# Tuning a helical minibinder against an ABM domain

Let's begin with the surface the binder covered. On our target, an ABM domain-containing protein, a helical stretch ran alongside a strand. Together they offered hydrophobic side chains and accessible backbone, with charged residues around the edges.

Here is the target: MDVSVYTLGIWLVKPGHEDDFVKAWKDMADRTHKDYPGGRGLLMRDRDVPNRFISTGPWASLEQVEQWRASAAFTEGLASVRDIIEHFEPHTLDEAATIG

And here is the starting design, a minibinder of 94 residues: MSEEEKKKKKKKKKKRRKELYFDVLMLIQKSKFRIILYFKKNGSKVNDEDTKKKVRKEADNVKDLYSKFKKEDSNEVLDKLYDRFMKRVEKALS

Here is the predicted structure of the unmutated complex.
Amino acid sequence: MDVSVYTLGIWLVKPGHEDDFVKAWKDMADRTHKDYPGGRGLLMRDRDVPNRFISTGPWASLEQVEQWRASAAFTEGLASVRDIIEHFEPHTLDEAATIG
Amino acid sequence: MSEEEKKKKKKKKKKRRKELYFDVLMLIQKSKFRIILYFKKNGSKVNDEDTKKKVRKEADNVKDLYSKFKKEDSNEVLDKLYDRFMKRVEKALS
């Protein structure tokens, strides 16, 4: 798969709900992967701010990202974590440079 | 007003602003994609008045909800998403 665009999510989770959030994010990501089997999504936990997480994933096109963000996989997934997070900040990114 | 009442009122306001943020965010994403689908059905540009009415209605719904958010809060990312959405609407109707 040629990667054209990346998504990035910044999540601030209610303290004490981090394990629940990871499980729910994984469920959403698994559903997303079934519909868009193009690459590996990753959820990373901030070492300095332990209730902050960053999610990222590669996409073949901007059109796929736009379709996904309107899809049931995204909207129902976001709804499933809404009560255990303080904030969610979505970003859509082009690759500016790479090494390796 | 007691300190307990002030704290409870502040927490309730924070929860309401969080819900407005999510509502605007979700509406922008759904409305943007619906407009994209209108383009696919009717070509790259909206040429008929029925489709233009639907695009205008999507824009009005987003604008109304975004305005409610802006009365109570601000968010740079949401502002940028709104501006890009409205530019897409403008292009669709031009």

The binder laid its first helix across this surface, from target R82 and D83 at one end, past L78, F88 and P90, to E63 and E66 at the other. Its third helix added contacts with target E66 and E89.

In each round, a script made mutations in the best design so far, which I'll call the template. Every structure and every change in binding came from a model's prediction, and none was measured.

## Round 1: F33Y

Predicted binding after F33Y was about the same. On the binder's first helix, either ring rested against target E66, Q67 and A70. The added hydroxyl found no steady partner, and the template kept its phenylalanine.

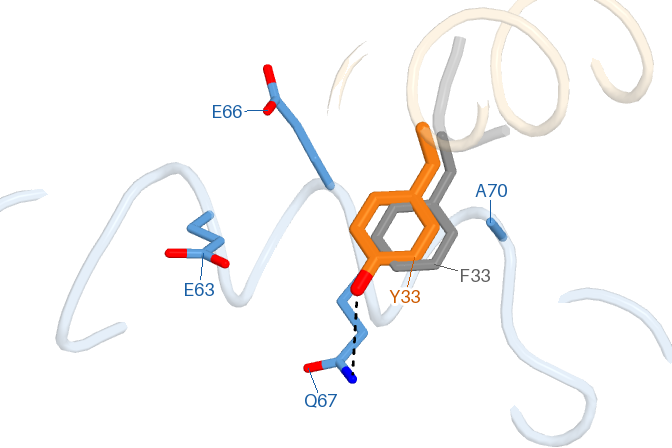
Binder F33Y beside target E63, E66, Q67 and A70, with the old side chain gray, the new one orange and the target's residues blue. These views use one predicted model apiece and draw its polar contacts as dashes; the text goes by what most predictions agree on, which may be fewer bonds.

## Round 2: F22L

What F22L did to modelled binding was strengthen it. The phenylalanine, midway along the first helix, had touched target L78, R82, I85 and F88, whereas leucine kept only R82. Meanwhile, binder K18 picked up target E86, and binder M26 reached target F74. Perhaps the smaller side chain let its neighbours settle closer. This variant became the template.

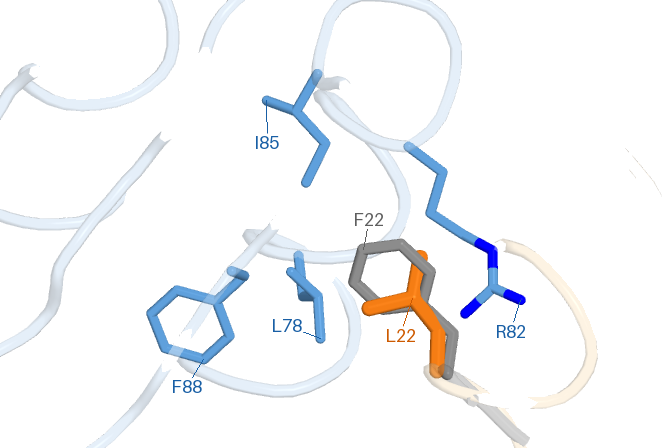
Binder F22L among target L78, R82, I85 and F88.

## Round 3: Y21S and V77E

Y21S with V77E versus the template gave a large predicted advantage to the template. Binder Y21 had leaned on target H87 and hydrogen-bonded to the backbone of target F88, while V77, on the binder's third helix, had touched target E89. Both replacements lost their hold, and the binder sat differently. Serine was probably too short, and glutamate may have repelled target E89, but we couldn't separate the effects.

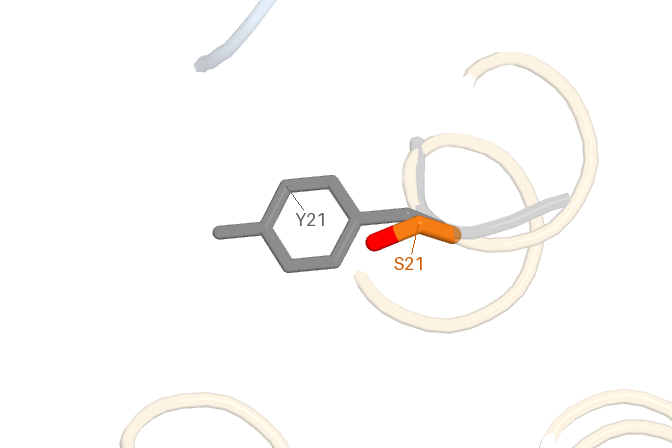
Binder Y21S in superposed designs, with no target residue drawn.

## Round 4: K18L

For the binder carrying K18L, computed association was on par with the template. Lysine had hydrogen-bonded to the backbone of target R82 and I85, but sat near the like charge of target K14. Leucine shed both features and lay against target I85 and E86, while binder L22 gained target L78. The losses and gains plausibly cancelled, and the template stayed as it was.

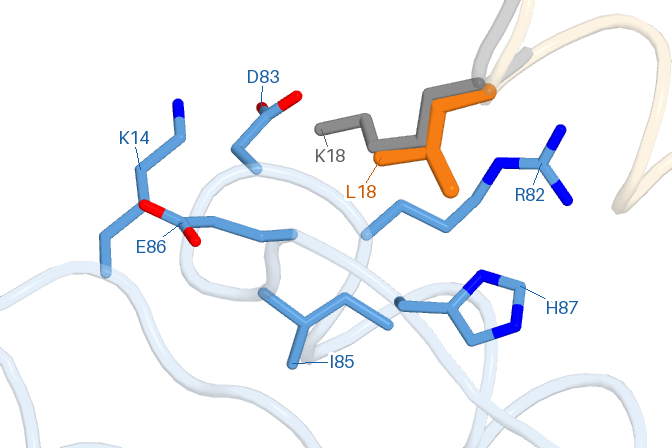
Binder K18L near target K14, R82, I85 and E86.

## Round 5: L22Y, Q29M and I36V

The variant with L22Y, Q29M and I36V was predicted to perform worse than the template. Yet binder Y22 added target L78 and I85, plus a hydrogen bond to the backbone of target F88. Binder M29 reached beyond target R69 to F74 and P90, while binder V36 nearly lost target E66. A ring at binder position 22 may again have been too bulky, though any of these mutations could have contributed. We kept the template.

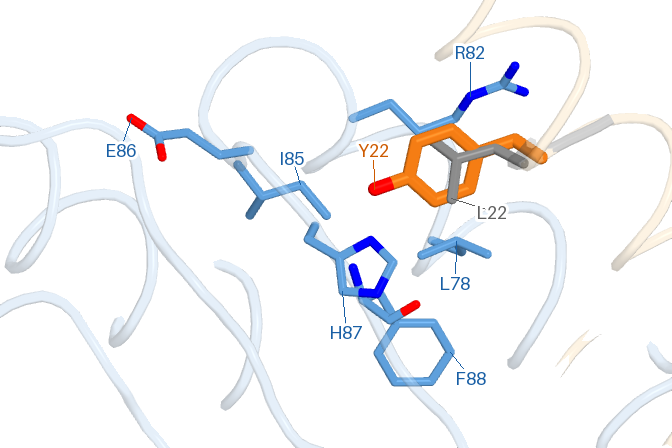
Binder L22Y with target L78, R82, I85 and F88.

## Round 6: I36L and K45P

Next came I36L and K45P, and binding rose, according to the model. Binder I36 had rested on target E66, whereas leucine only grazed target E63 and E66. Position 45, in a binder loop, had no lasting contact before or after. The contacts didn't explain the gain, although proline might have stiffened the loop. Both mutations entered the template.

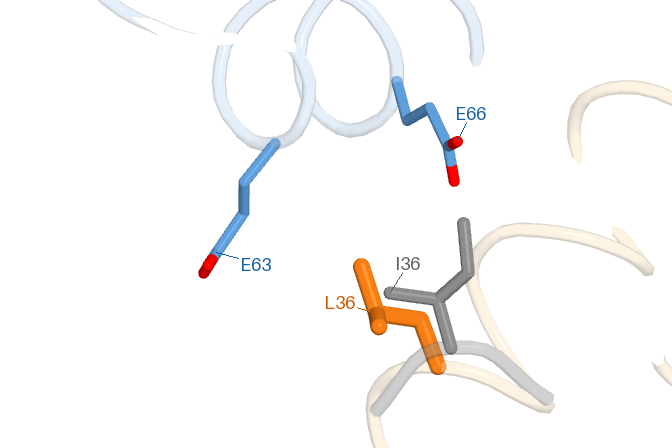
Binder I36L beside target E63 and E66.

## Round 7: K32Q and R88K

Predicted binding after K32Q and R88K was weaker. Binder K32 and R88, on the first and third helices, had both formed salt bridges with target E66. Glutamine went to target A70 instead, and the lysine at 88, though still positive, found no steady partner. The binder shifted, and its K18 lost the hydrogen bonds to the target backbone. Abandoning target E66 was a likely cost, and neither mutation was kept.

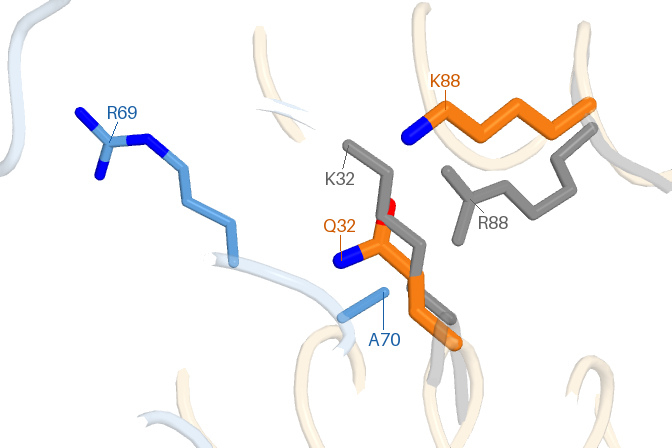
Binder K32Q and R88K in superposed designs, with target R69 and A70.

## Round 8: K18Q and L25P

What K18Q and L25P did to modelled binding was weaken it greatly. Binder K18 had bonded to the target backbone, and binder L25 had covered target F88 and P90. Now the binder couldn't be placed reliably. I would suspect the proline, which lacks the backbone hydrogen a helix needs, but it was never tried alone. The template stood.

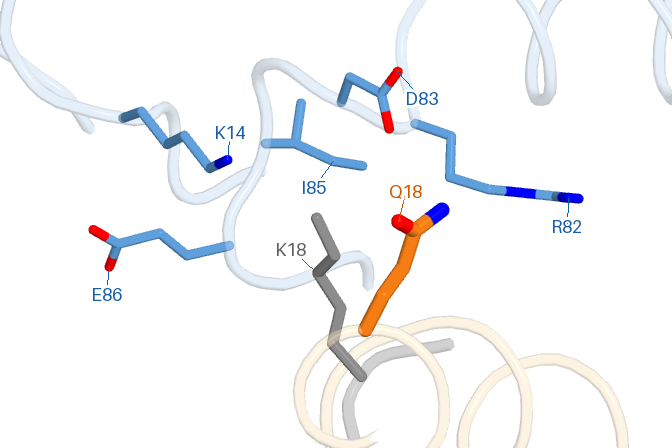
Binder K18Q near target K14, R82, I85 and E86.

## Round 9: L81A

L81A versus the template came out heavily in the template's favor, by prediction. L81, on the binder's third helix, had made no steady contact with the target, yet alanine left the binding arrangement uncertain. No lost contact accounted for that. The leucine may have helped hold the binder's helices together, and it stayed.

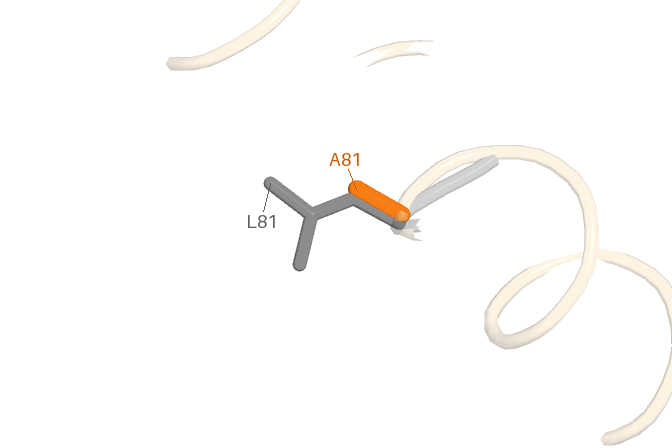
Binder L81A in superposed designs, with no target residue near enough to draw.

## Round 10: K18L, Q29F and F33Y

For the binder carrying K18L, Q29F and F33Y, computed association was favored over the template. Binder F29 gave up glutamine's hydrogen bond to the backbone of target R69, but spread over target R69, F74 and P90, a largely nonpolar patch suited to a ring. Binder Y33 now hydrogen-bonded to target Q67. Binder L18 kept only target E86, and binder K15 gained a salt bridge with target D83.

K18L and F33Y had each been neutral on earlier templates, so it's tempting to credit Q29F. But it wasn't isolated, and the mutations may have cooperated. All three were carried forward.

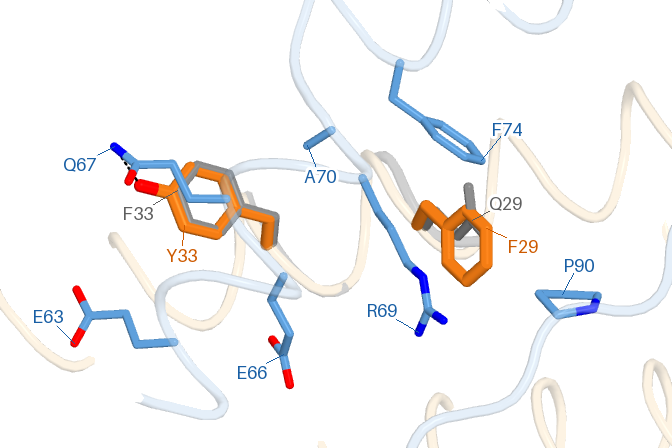
Binder F33Y and Q29F with target E66, Q67, R69, A70, F74 and P90.

## Round 11: K30L

Against the target, the K30L variant was predicted to perform far worse than the template. Lysine had lain along target A70 and T75, while leucine merely brushed T75. The binder slid, gaining contacts with target A79, R82 and H87, but its K15 lost target D83 and its L18 lost target E86. Perhaps a long, flexible side chain fitted here where a branched one couldn't. We kept the lysine.

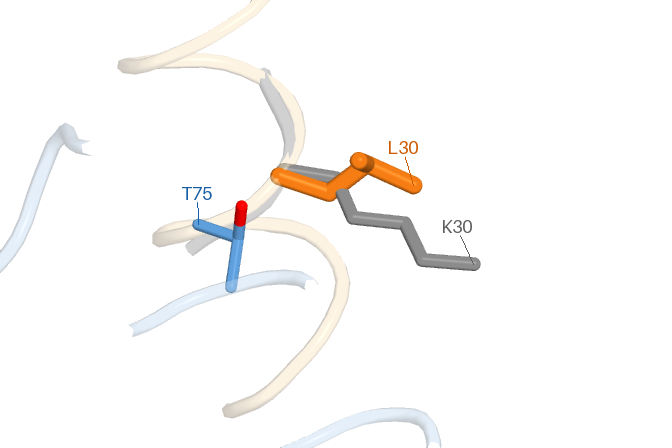
Binder K30L in superposed designs, beside target T75.

## Round 12: Y33F, N75P and R88F

The script tried Y33F, N75P and R88F, and binding dropped sharply in the model. In the template, binder Y33 had hydrogen-bonded to target Q67, binder R88 had paired with target E66, and N75, in a binder loop, had skimmed target H87. Phenylalanine could supply neither polar interaction, and proline may have distorted the loop. With no trustworthy complex, the cause stayed open, and the variant was dropped.

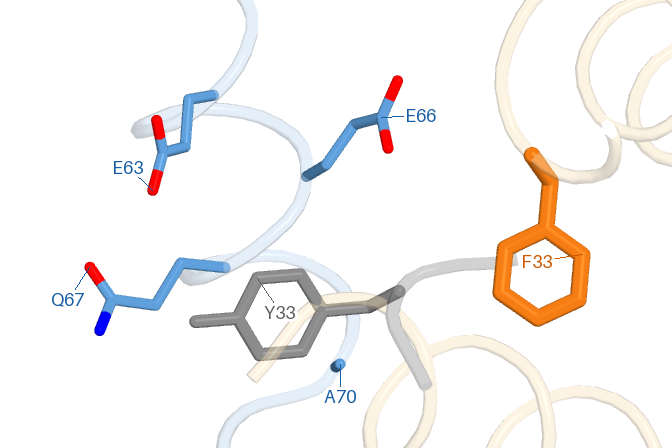
Binder Y33F in superposed designs, with target E63, E66, Q67 and A70.

## Round 13: L18I, F29A and V77R

Expected binding after L18I, F29A and V77R was much weaker. Binder L18 had touched target E86, binder V77 target E89, and binder F29 the patch around target F74. The variant had no dependable placement. Removing the ring probably left that patch bare, though the other mutations may have hurt too. None was retained.

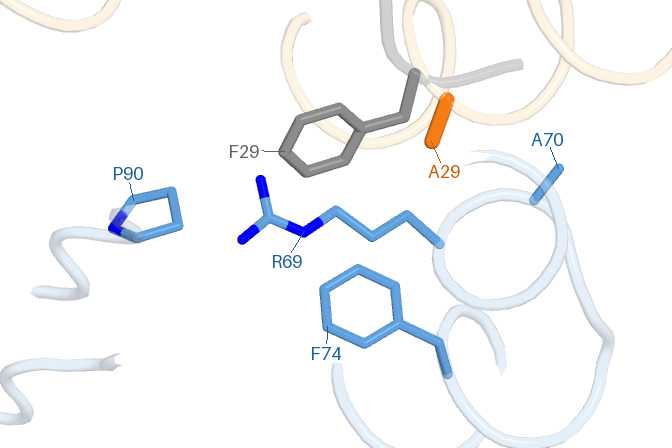
Binder F29A with target R69, A70, F74 and P90.

## Round 14: V77T

What V77T did to predicted binding was leave it about as it was. Threonine, close to valine in shape, still rested against target E89, which suggested room for a little polarity. The salt bridge from binder K15 to target D83 disappeared without evident cost. The template kept valine.

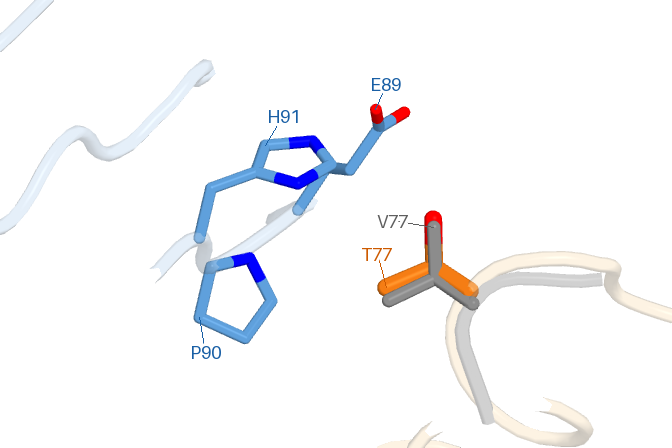
Binder V77T beside target E89, P90 and H91.

## Round 15: Y33L

Y33L versus the template gave a wide computed advantage to the template. Tyrosine had covered target E66, Q67 and A70 and hydrogen-bonded to Q67. With leucine, the model couldn't settle on a complex. Since phenylalanine had served about equally well in the first round, the flat ring probably mattered more than the hydroxyl. Tyrosine stayed.

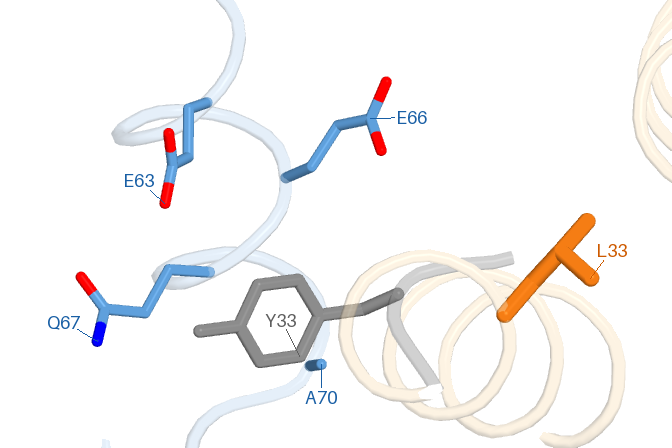
Binder Y33L in superposed designs, with target E63, E66, Q67 and A70.

## Round 16: E19W, Y21I and K30F

For the binder carrying E19W, Y21I and K30F, predicted association was strongly disfavored relative to the template. Replacing binder E19 removed a like charge near target D83. But isoleucine couldn't reproduce binder Y21's hydrogen bond to the target strand, and the lysine lying on target A70 and T75 was gone too. Either loss might have outweighed any relief, though the complex was too uncertain to tell. The template was unchanged.

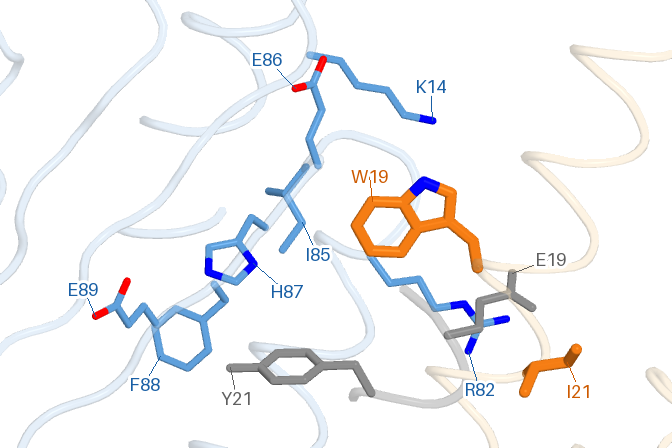
Binder E19W and Y21I near target R82, I85, H87 and F88.

## Round 17: K15H and L25Q

The variant with K15H and L25Q performed worse than the template in the prediction. Binder H15 kept only a glancing contact in place of the salt bridge to target D83. Binder Q25 still touched target P90, but traded packing against target F88 for a hydrogen bond to its backbone. A polar amide may have suited that greasy spot poorly, though the lost bridge could also have counted. Neither mutation was kept.

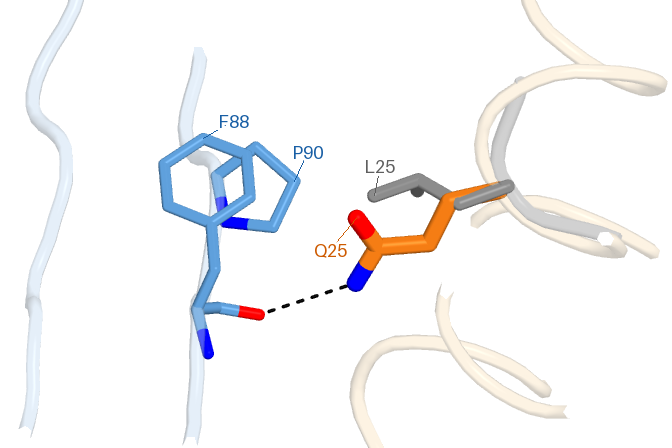
Binder L25Q with target F88 and P90.

## Round 18: L22Q and K40W

Then came L22Q and K40W, and modelled binding fell steeply. Binder L22 had leaned on target R82, and binder K40, far along the same helix, had formed a salt bridge with target E63. No convincing complex emerged. Losing a nonpolar contact and a charge pair may have loosened both ends of the interface, and the template held.

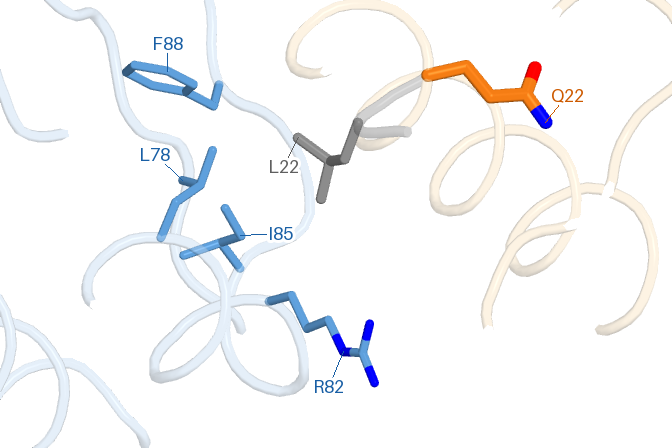
Binder L22Q among target L78, R82, I85 and F88.

## Round 19: L25I and R88D

Predicted binding after L25I and R88D was weaker. Binder I25, branching closer to the backbone than leucine, kept target P90 but lost target F88. Binder D88 lost the salt bridge to target E66 and might have repelled it. Either change could explain the decline, and neither was adopted.

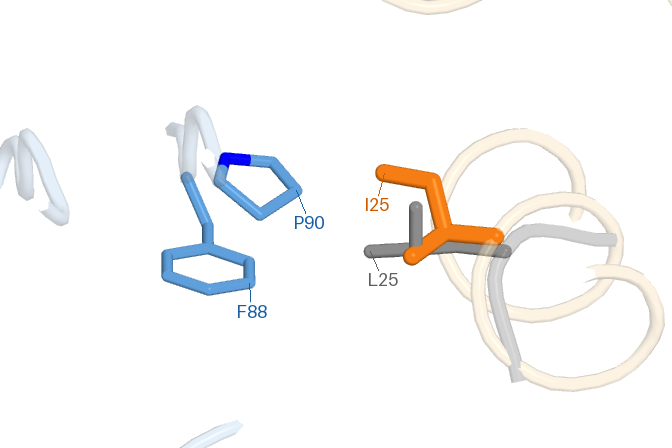
Binder L25I with target F88 and P90.

## K18L, F22L, Q29F, F33Y, I36L and K45P together

The best design overall was the template from round 10. It was predicted to bind far better than the starting design, with a confidently modelled interface.

Here is its sequence: MSEEEKKKKKKKKKKRRLELYLDVLMLIFKSKYRILLYFKKNGSPVNDEDTKKKVRKEADNVKDLYSKFKKEDSNEVLDKLYDRFMKRVEKALS

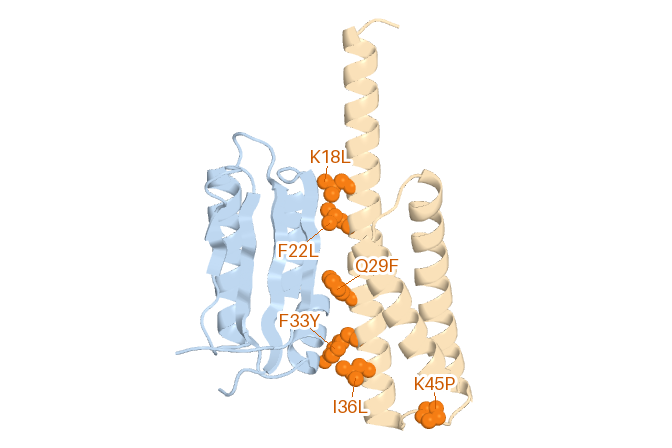
The whole final complex, with the target pale blue, the binder pale orange and side chains that differ from the start as orange spheres.

So what did this target want from a binder? At the centre, the predictions favored nonpolar side chains of particular shapes. Binder L25 lay on target F88 and P90, binder M26 on target F74, T75 and L78, and binder F29 on target R69, F74 and P90. At binder position 22, beside target R82, leucine beat phenylalanine despite touching less.

On either side, they favored aromatic rings: binder Y21 bonded to the target strand, and tyrosine or phenylalanine at binder position 33 covered target E66, Q67 and A70. Around the rim, the favored designs paired charges, with binder K32 and R88 near target E66, binder K40 at target E63, and binder D23 at target R82. Binder position 18 accepted lysine or leucine, and position 77 valine or threonine.

The clearest things to avoid, each predicted to be very costly alone, were leucine at binder position 30 or 33 and alanine in place of binder L81. More tentatively, because these mutations came in groups, the predictions argued against proline within the first helix, removing the rings at binder positions 21 and 29, and leaving target E63 or E66 without a positive partner.